Client: The target is UPF0319 protein VP1009 from Vibrio parahaemolyticus serotype O3:K6.

Target sequence: DTTHKTDVSVTLSTAQGVQVLFVNGVSTDELSTPYTLIDGSNQVVIKVNKAIGRGDKRTQVYSAPYILGFSSGAGELYIDAPSFRDKRQADKLFEKDTMDWKVSINDKSIDYSQYKMPGKKGAFPYSNLDEQLAEYNELNGVYFSNGKRVELSELQATGTAKETHRVNSPLTKAKIAYLEMTDEERQLFMKWVSQQ

Starting minibinder: SPEFFDDEEFEALARLLARLAPATPAQKERAFDKQQRARGSGAGPRFRDWDDFARYFLREYAKYLRRKRRR

Predicted complex (target, then binder):
């Protein structure tokens, strides 16, 4: 019983204070550690969630969640956040649109994309984070099945309750219709779109 | 100093606490984890578990109700 090379193990770990919220469209409250990535294109949602201070003055600092996208190969993928000592430094870091995440595989830095998730106001602006992620993924053409990046056409054949998808939205339906067009129909459609 | 919860959250969390009053410890812990995953950017109170959060919330809710009553 052997697997193909494409099943090479990629394990995600993080520094203390970096919390993983989703792995390839699946909420981590449905996953066990260590988290598994695929050899290839991955998406994770992470944030800083760290206690600072001592004793009765201990307080918790949080960043917004960030969507990170990267390609990974075999090995251990590691994510760390910039350091900070106190609330003032943390607030300054967290106000920026980007975070200097340190992403490496086998101690070698890799490139990644990042998106700071907006939130609604209040103490719990991310109470619907799964819905926000689903919207982001639809807008960016990101689809998963069983934790693996797939094309939209593959998703039409199967649905899955674990991944964040918006398959019934008008945008997704339009994308599906476009995929079913001939080349000539696509040209006519694009001409019509440009005139609206 | 600004309030940690807004009015909408006060009302929603009050309903949640009421609904979870008969819940098992495991159900309360899952609810607690979900609430902490939703925390906004910045510094704020640190809670160890559901009971710690619930006690903090109820103190703040009492203050909220007194302010709301005076309106």
């Amino acid at each position: 019983d052997t697997t193909h090379k494409t099943d090479v193990s990629v394990t995600l770990s993080t520094a203390q204070g970096v919390q993983v919220l989703f792995v390839n469209g699946v909420s981590t409250d449905e996953l066990s550690t260590p988290y598994t990535l695929i050899d290839g294109s991955n998406q994770v949602v992470i944030k800083v969630n760290k206690a600072i201070g001592r004793g009765d003055k201990r307080t918790q600092v949080y960043s917004a969640p960030y969507i990170l996208g990267f390609s990974s190969g075999a090995g251990e993928l590691y994510i760390d956040a910039p350091s900070f000592r106190d609330k003032r430094q943390a607030d300054k870091l967290f106000e920026k649109d980007t975070m200097d995440w340190k992403v490496s595989i086998n101690d070698k830095s890799i490139d990644y994309s990042q998106y700071k998730m907006p939130g609604k106001k209040g103490a719990f602006p991310y109470s619907n984070l799964d819905e926000q992620l689903a919207e982001y993924n639809e807008l960016n053409g990101v689809y998963f099945s069983n934790g693996k990046r797939v094309e939209l056409s593959e998703l039409q054949a199967t649905g899955t309750a674990k991944e964040t998808h918006r398959v019934n939205s008008p945008l997704t339906k339009a994308k599906i219709a476009y995929l079913e067009m001939t080349d000539e129909e696509r040209q006519l459609f694009m001409k019509w779109v440009s005139q609206q | 100093s600004p309030e940690f919860f807004d009015d909408e959250e006060f009302e929603a969390l009050a309903r949640l606490l009421a609904r979870l009053a008969p819940a098992t410890p495991a159900q309360k812990e899952r609810a607690f984890d979900k609430q902490q995953r939703a925390r906004g950017s910045g510094a704020g109170p640190r809670f160890r578990d559901w009971d710690d959060f619930a006690r903090y919330f109820l103190r703040e809710y009492a203050k909220y109700l007194r302010r709301k009553r005076r309106r």

Consultant: Every structure and outcome here is a prediction, and none rests on a binding measurement.

Client: The first step is L13V, in the binder's first helix. How does it fare?

Consultant: It ranks lower than the start. Leucine rests against target F124, while valine only grazes it. The shorter side chain probably covers that aromatic ring less well, so L13 stays.

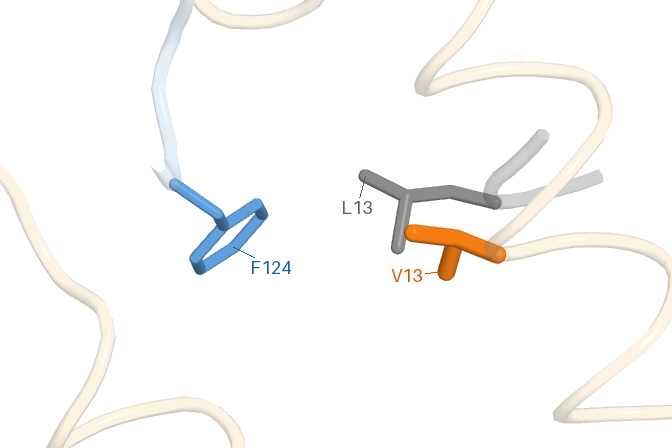
L13V beside target F124, with the old side chain gray, the new one orange and the target blue. Only one of the repeated predictions is pictured each time, with dashes for its possible hydrogen bonds; the description keeps to bonds found in a majority of the models.

Client: What about S41L, in the loop after the binder's second helix?

Consultant: The modelled interaction gets much weaker. Serine sits against target S63, but with leucine the binder cannot be placed reliably. Leucine's shape may not suit this spot.

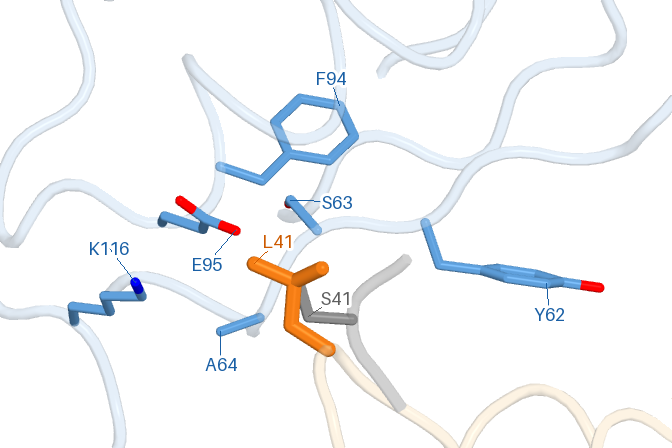
S41L with target Y62, S63, A64 and F94.

Client: And R48F, further along the binder?

Consultant: It ranks about level with the start. Neither side chain holds a lasting contact with the target from this loop position, which may explain the indifference. R48 is retained.

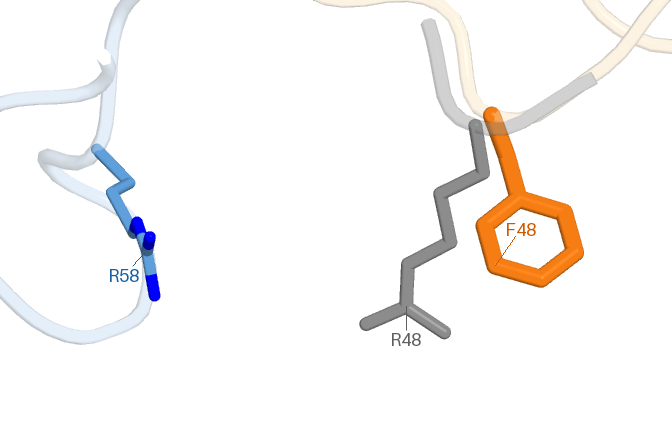
R48F shown with target R58.

Client: What does A38Q do in the second helix?

Consultant: It is predicted to be harmless, but brings no gain and is not kept. Like alanine, glutamine lies against target F124, Y126 and S127 and shares a backbone hydrogen bond with Y126. Its extra length finds no new partner.

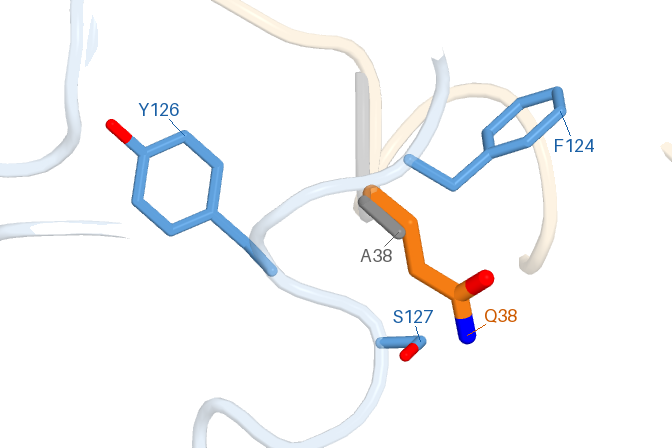
A38Q among target F124, Y126 and S127.

Client: How about R39F, where the loop begins?

Consultant: That substitution is inferior by the score. Arginine contacts target Y62 and F124 and hydrogen-bonds to Y62. Phenylalanine's side chain cannot make that bond, but the variant has no dependable pose, so the cause is uncertain.

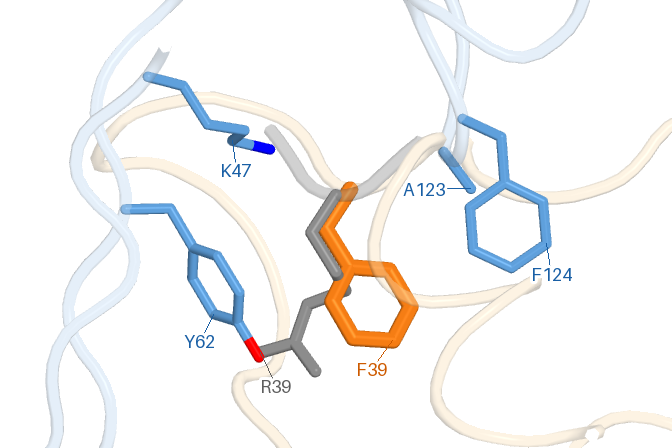
R39F with target K47, Y62, A123 and F124.

Client: And Q35W, in the second helix?

Consultant: The rank hardly moves, and Q35 stays. Tryptophan leans on target F124, which glutamine only brushes. However, binder L13 loses that ring, and binder Q36 and R37 each lose a hydrogen bond, so gains and losses may cancel.

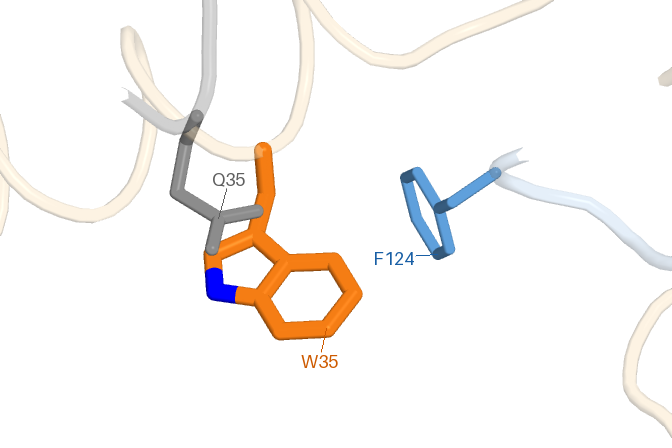
Q35W next to target F124.

Client: What happens with R39W?

Consultant: It ranks far lower. Arginine's contacts with target Y62 and F124 give way to a complex too uncertain to interpret. As with phenylalanine, a rigid ring may be a poor replacement for a flexible, charged chain.

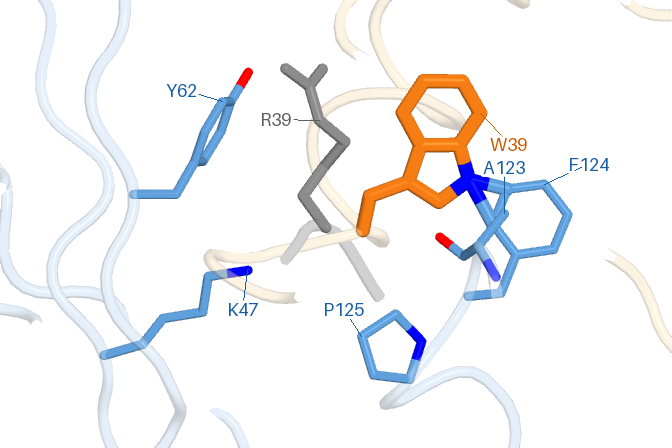
R39W with target K47, Y62, F124 and P125.

Client: What of G42A, in the same loop?

Consultant: It is predicted to be very harmful. Glycine makes a backbone-to-backbone hydrogen bond with target Y62, whereas the alanine variant has no trustworthy placement. The loop may need a bend or a close approach that only glycine allows.

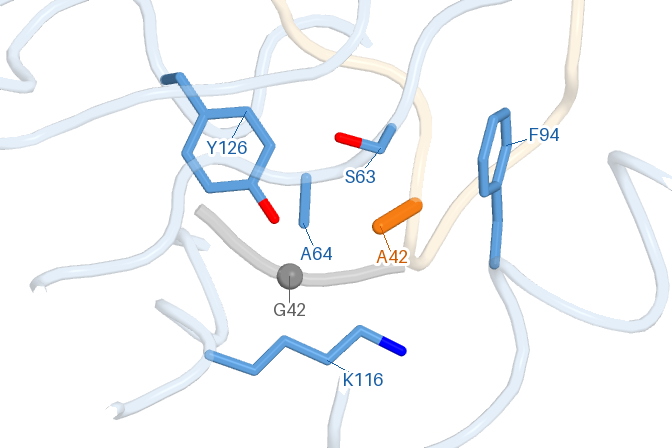
G42A, with the old binder laid onto the new pose, near target S63, A64, F94 and Y126.

Client: And P45H, also in that loop?

Consultant: By the score, it is far inferior. Proline only skims target T59 and Q60, and histidine leaves the binding geometry unresolved, so contacts do not explain the drop. Proline's ring may help hold the loop in shape.

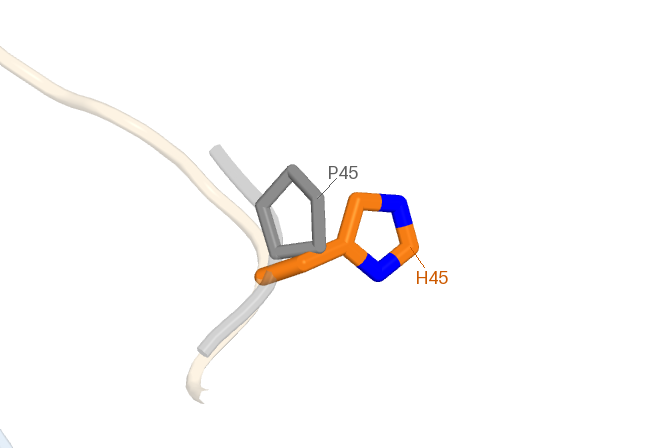
P45H, with the old binder laid onto the new pose and no target residue close enough to draw.

Client: How does its neighbor respond to R46T?

Consultant: The modelled interaction gets much stronger. Arginine touches target A51, R58, T59 and Q60, but puts its positive charge close to that of R58. Threonine hydrogen-bonds to T59 and rests on Q60. Relief of the repulsion plausibly outweighs the hydrogen bonds lost at binder R37, R39 and G40. This variant becomes the current lead.

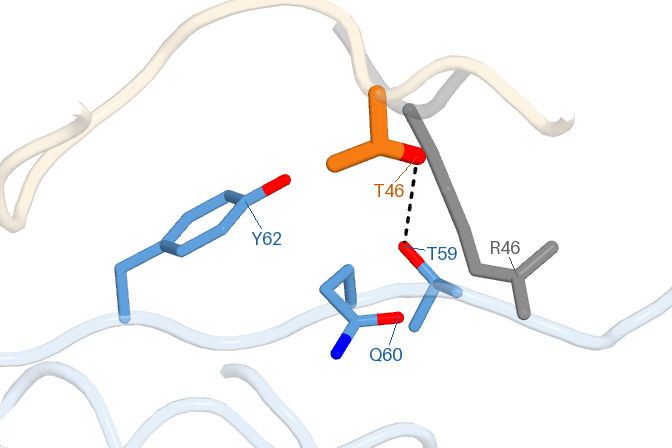
R46T, with the old binder laid onto the new pose, beside target T59, Q60 and Y62.

Client: On that background, what does S41I do?

Consultant: It ranks far below the current lead. Serine now contacts target F94, and isoleucine adds S63 and A64, yet binder F5, Q35 and R37 each lose a contact. The branched side chain may fit only by shifting the rest of the interface.

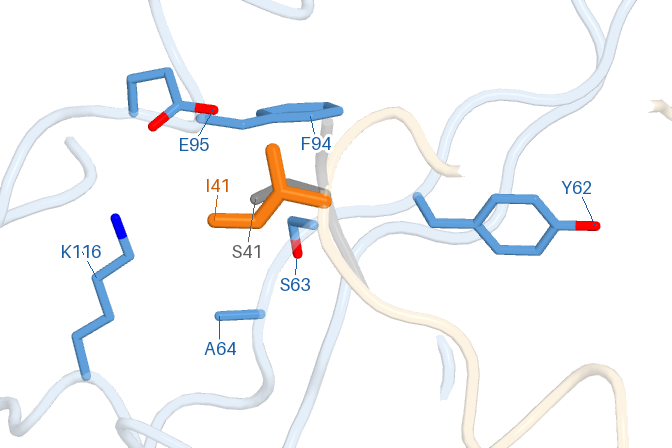
S41I with target Y62, S63, A64 and F94.

Client: And S41P?

Consultant: This one ranks higher and joins R46T in the current lead. Proline goes beyond serine's contact with target F94 to reach S63 and A64, while binder F4 and T46 gain hydrogen bonds to the backbone of target A123 and Q60, respectively. Isoleucine touches the same residues as proline, so the likely advantage is a compact ring that steadies the loop without projecting as leucine or isoleucine would.

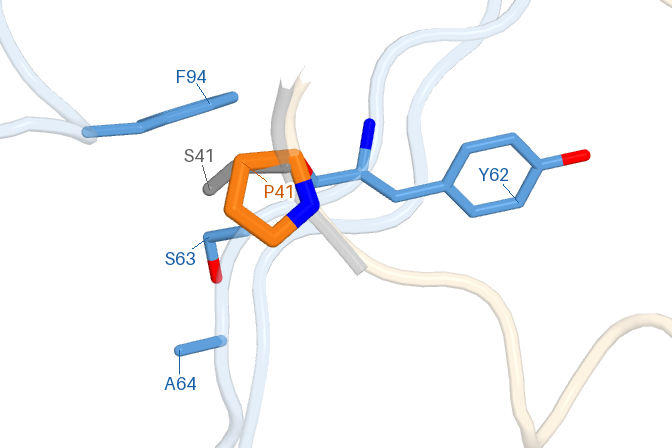
S41P with target Y62, S63, A64 and F94.

Client: What comes of Q36M, in the second helix?

Consultant: It is predicted to be helpful and is carried forward. Glutamine's hydrogen bond to target Y62 is exchanged for methionine's contact with target F124. A flexible, nonpolar chain probably suits the cluster around that ring. Binder R37 also trades target T28 for Q19.

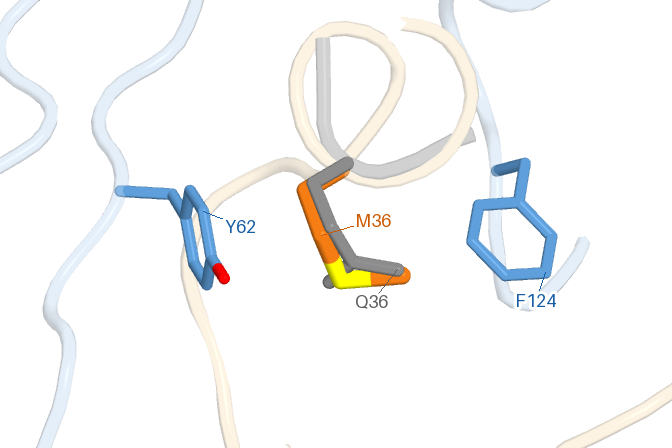
Q36M with target Y62 and F124.

Client: How does R39H compare with the current lead?

Consultant: It is much inferior by the score. Histidine keeps arginine's contacts with target Y62 and F124, plus the backbone hydrogen bond to target K47, so these do not explain the result. Binder G42 does lose its bond to target K87. All three rings fare poorly at position 39, suggesting that arginine's reach or charge matters.

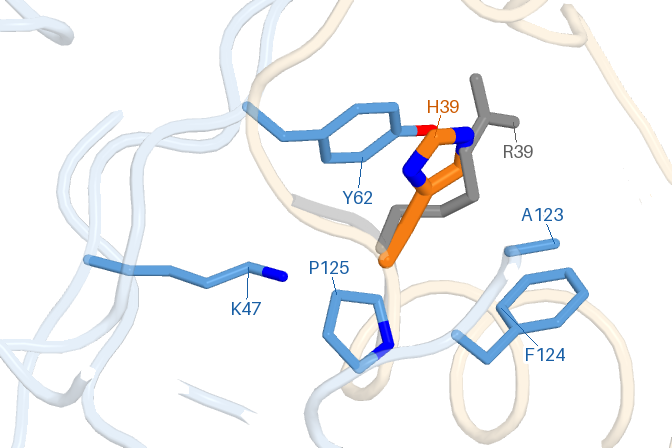
R39H with target K47, Y62, F124 and P125.

Client: And F53W, in the third helix?

Consultant: The modelled interaction gets weaker, so F53 stays. Both rings meet target F124, and no lost contact accounts for the decline. The larger tryptophan may fit less comfortably among its neighbors.

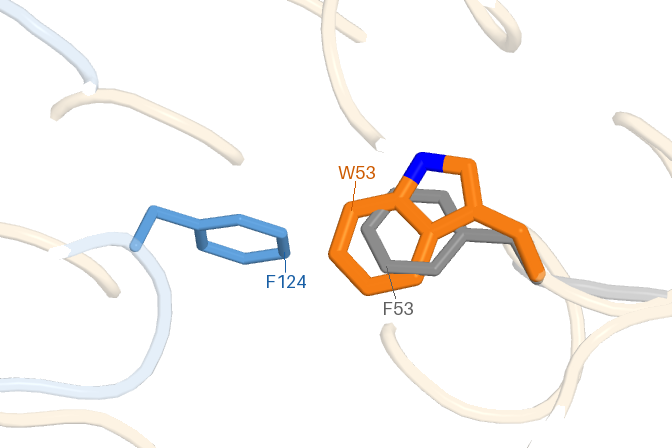
F53W against target F124.

Client: What does A38G change?

Consultant: The rank stays about the same. Glycine gives up alanine's packing against target F124, Y126 and S127 but preserves the backbone bond to Y126. New hydrogen bonds from binder R37 to target L21, S27 and T28 may compensate. The current lead keeps alanine.

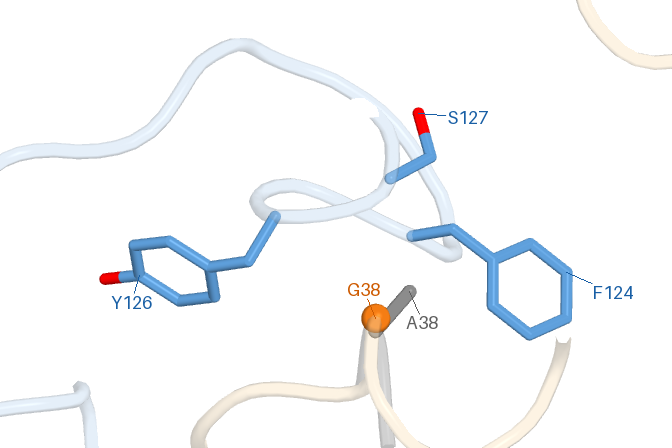
A38G with target F124, Y126 and S127.

Client: And the step with Q35I?

Consultant: It is predicted to be harmless, with no advantage, and is not adopted. Glutamine already lies against target F124 in the current lead, and isoleucine does likewise, so a more hydrophobic side chain seems to add little.

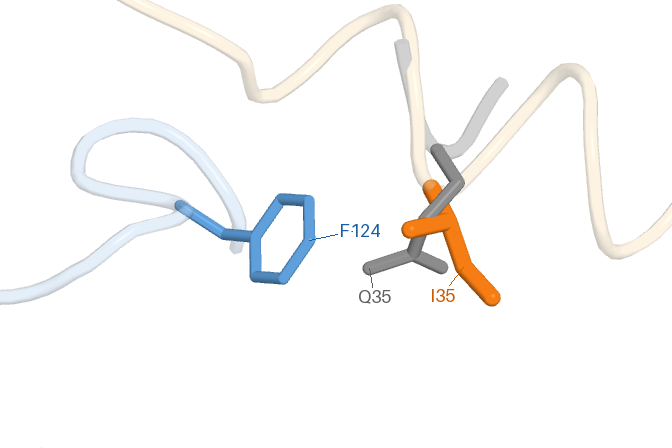
Q35I beside target F124.

Client: Which design ranks highest overall?

Consultant: Q36M+S41P+R46T, which ranks far above the start and has a confidently predicted interface.

Its sequence is: SPEFFDDEEFEALARLLARLAPATPAQKERAFDKQMRARGPGAGPTFRDWDDFARYFLREYAKYLRRKRRR

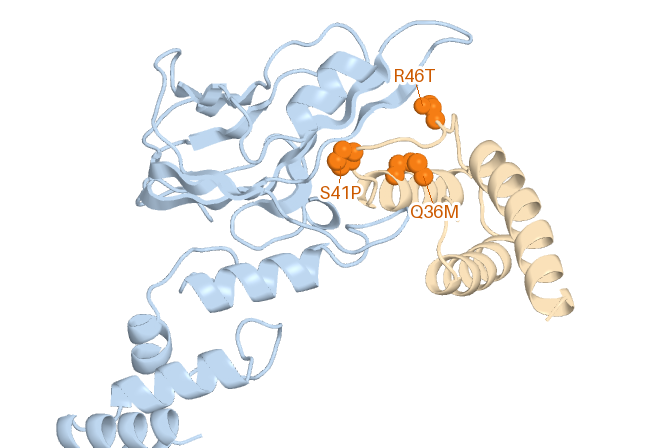
The whole final complex, with the target pale blue, the binder pale orange and the side chains of Q36M+S41P+R46T as orange spheres.

Client: So what does this target want from a binder?

Consultant: The predictions favor a snug, largely nonpolar cradle for target F124, with binder F5, L13, M36 and F53 contributing, while binder E9 and A38 hydrogen-bond to the nearby target backbone. Fit seems to matter, since both shortening L13 and enlarging F53 rank lower.

In the binder's loop, they favor arginine at 39, proline at 41 and 45, glycine at 42, and a small, neutral hydrogen-bonding residue such as threonine at 46. Positions 35, 38 and 48 tolerate the substitutions tried. The predictions argue against aromatic rings at 39, branched hydrophobic chains at 41, replacing G42 or P45, and a positive charge at 46 facing target R58.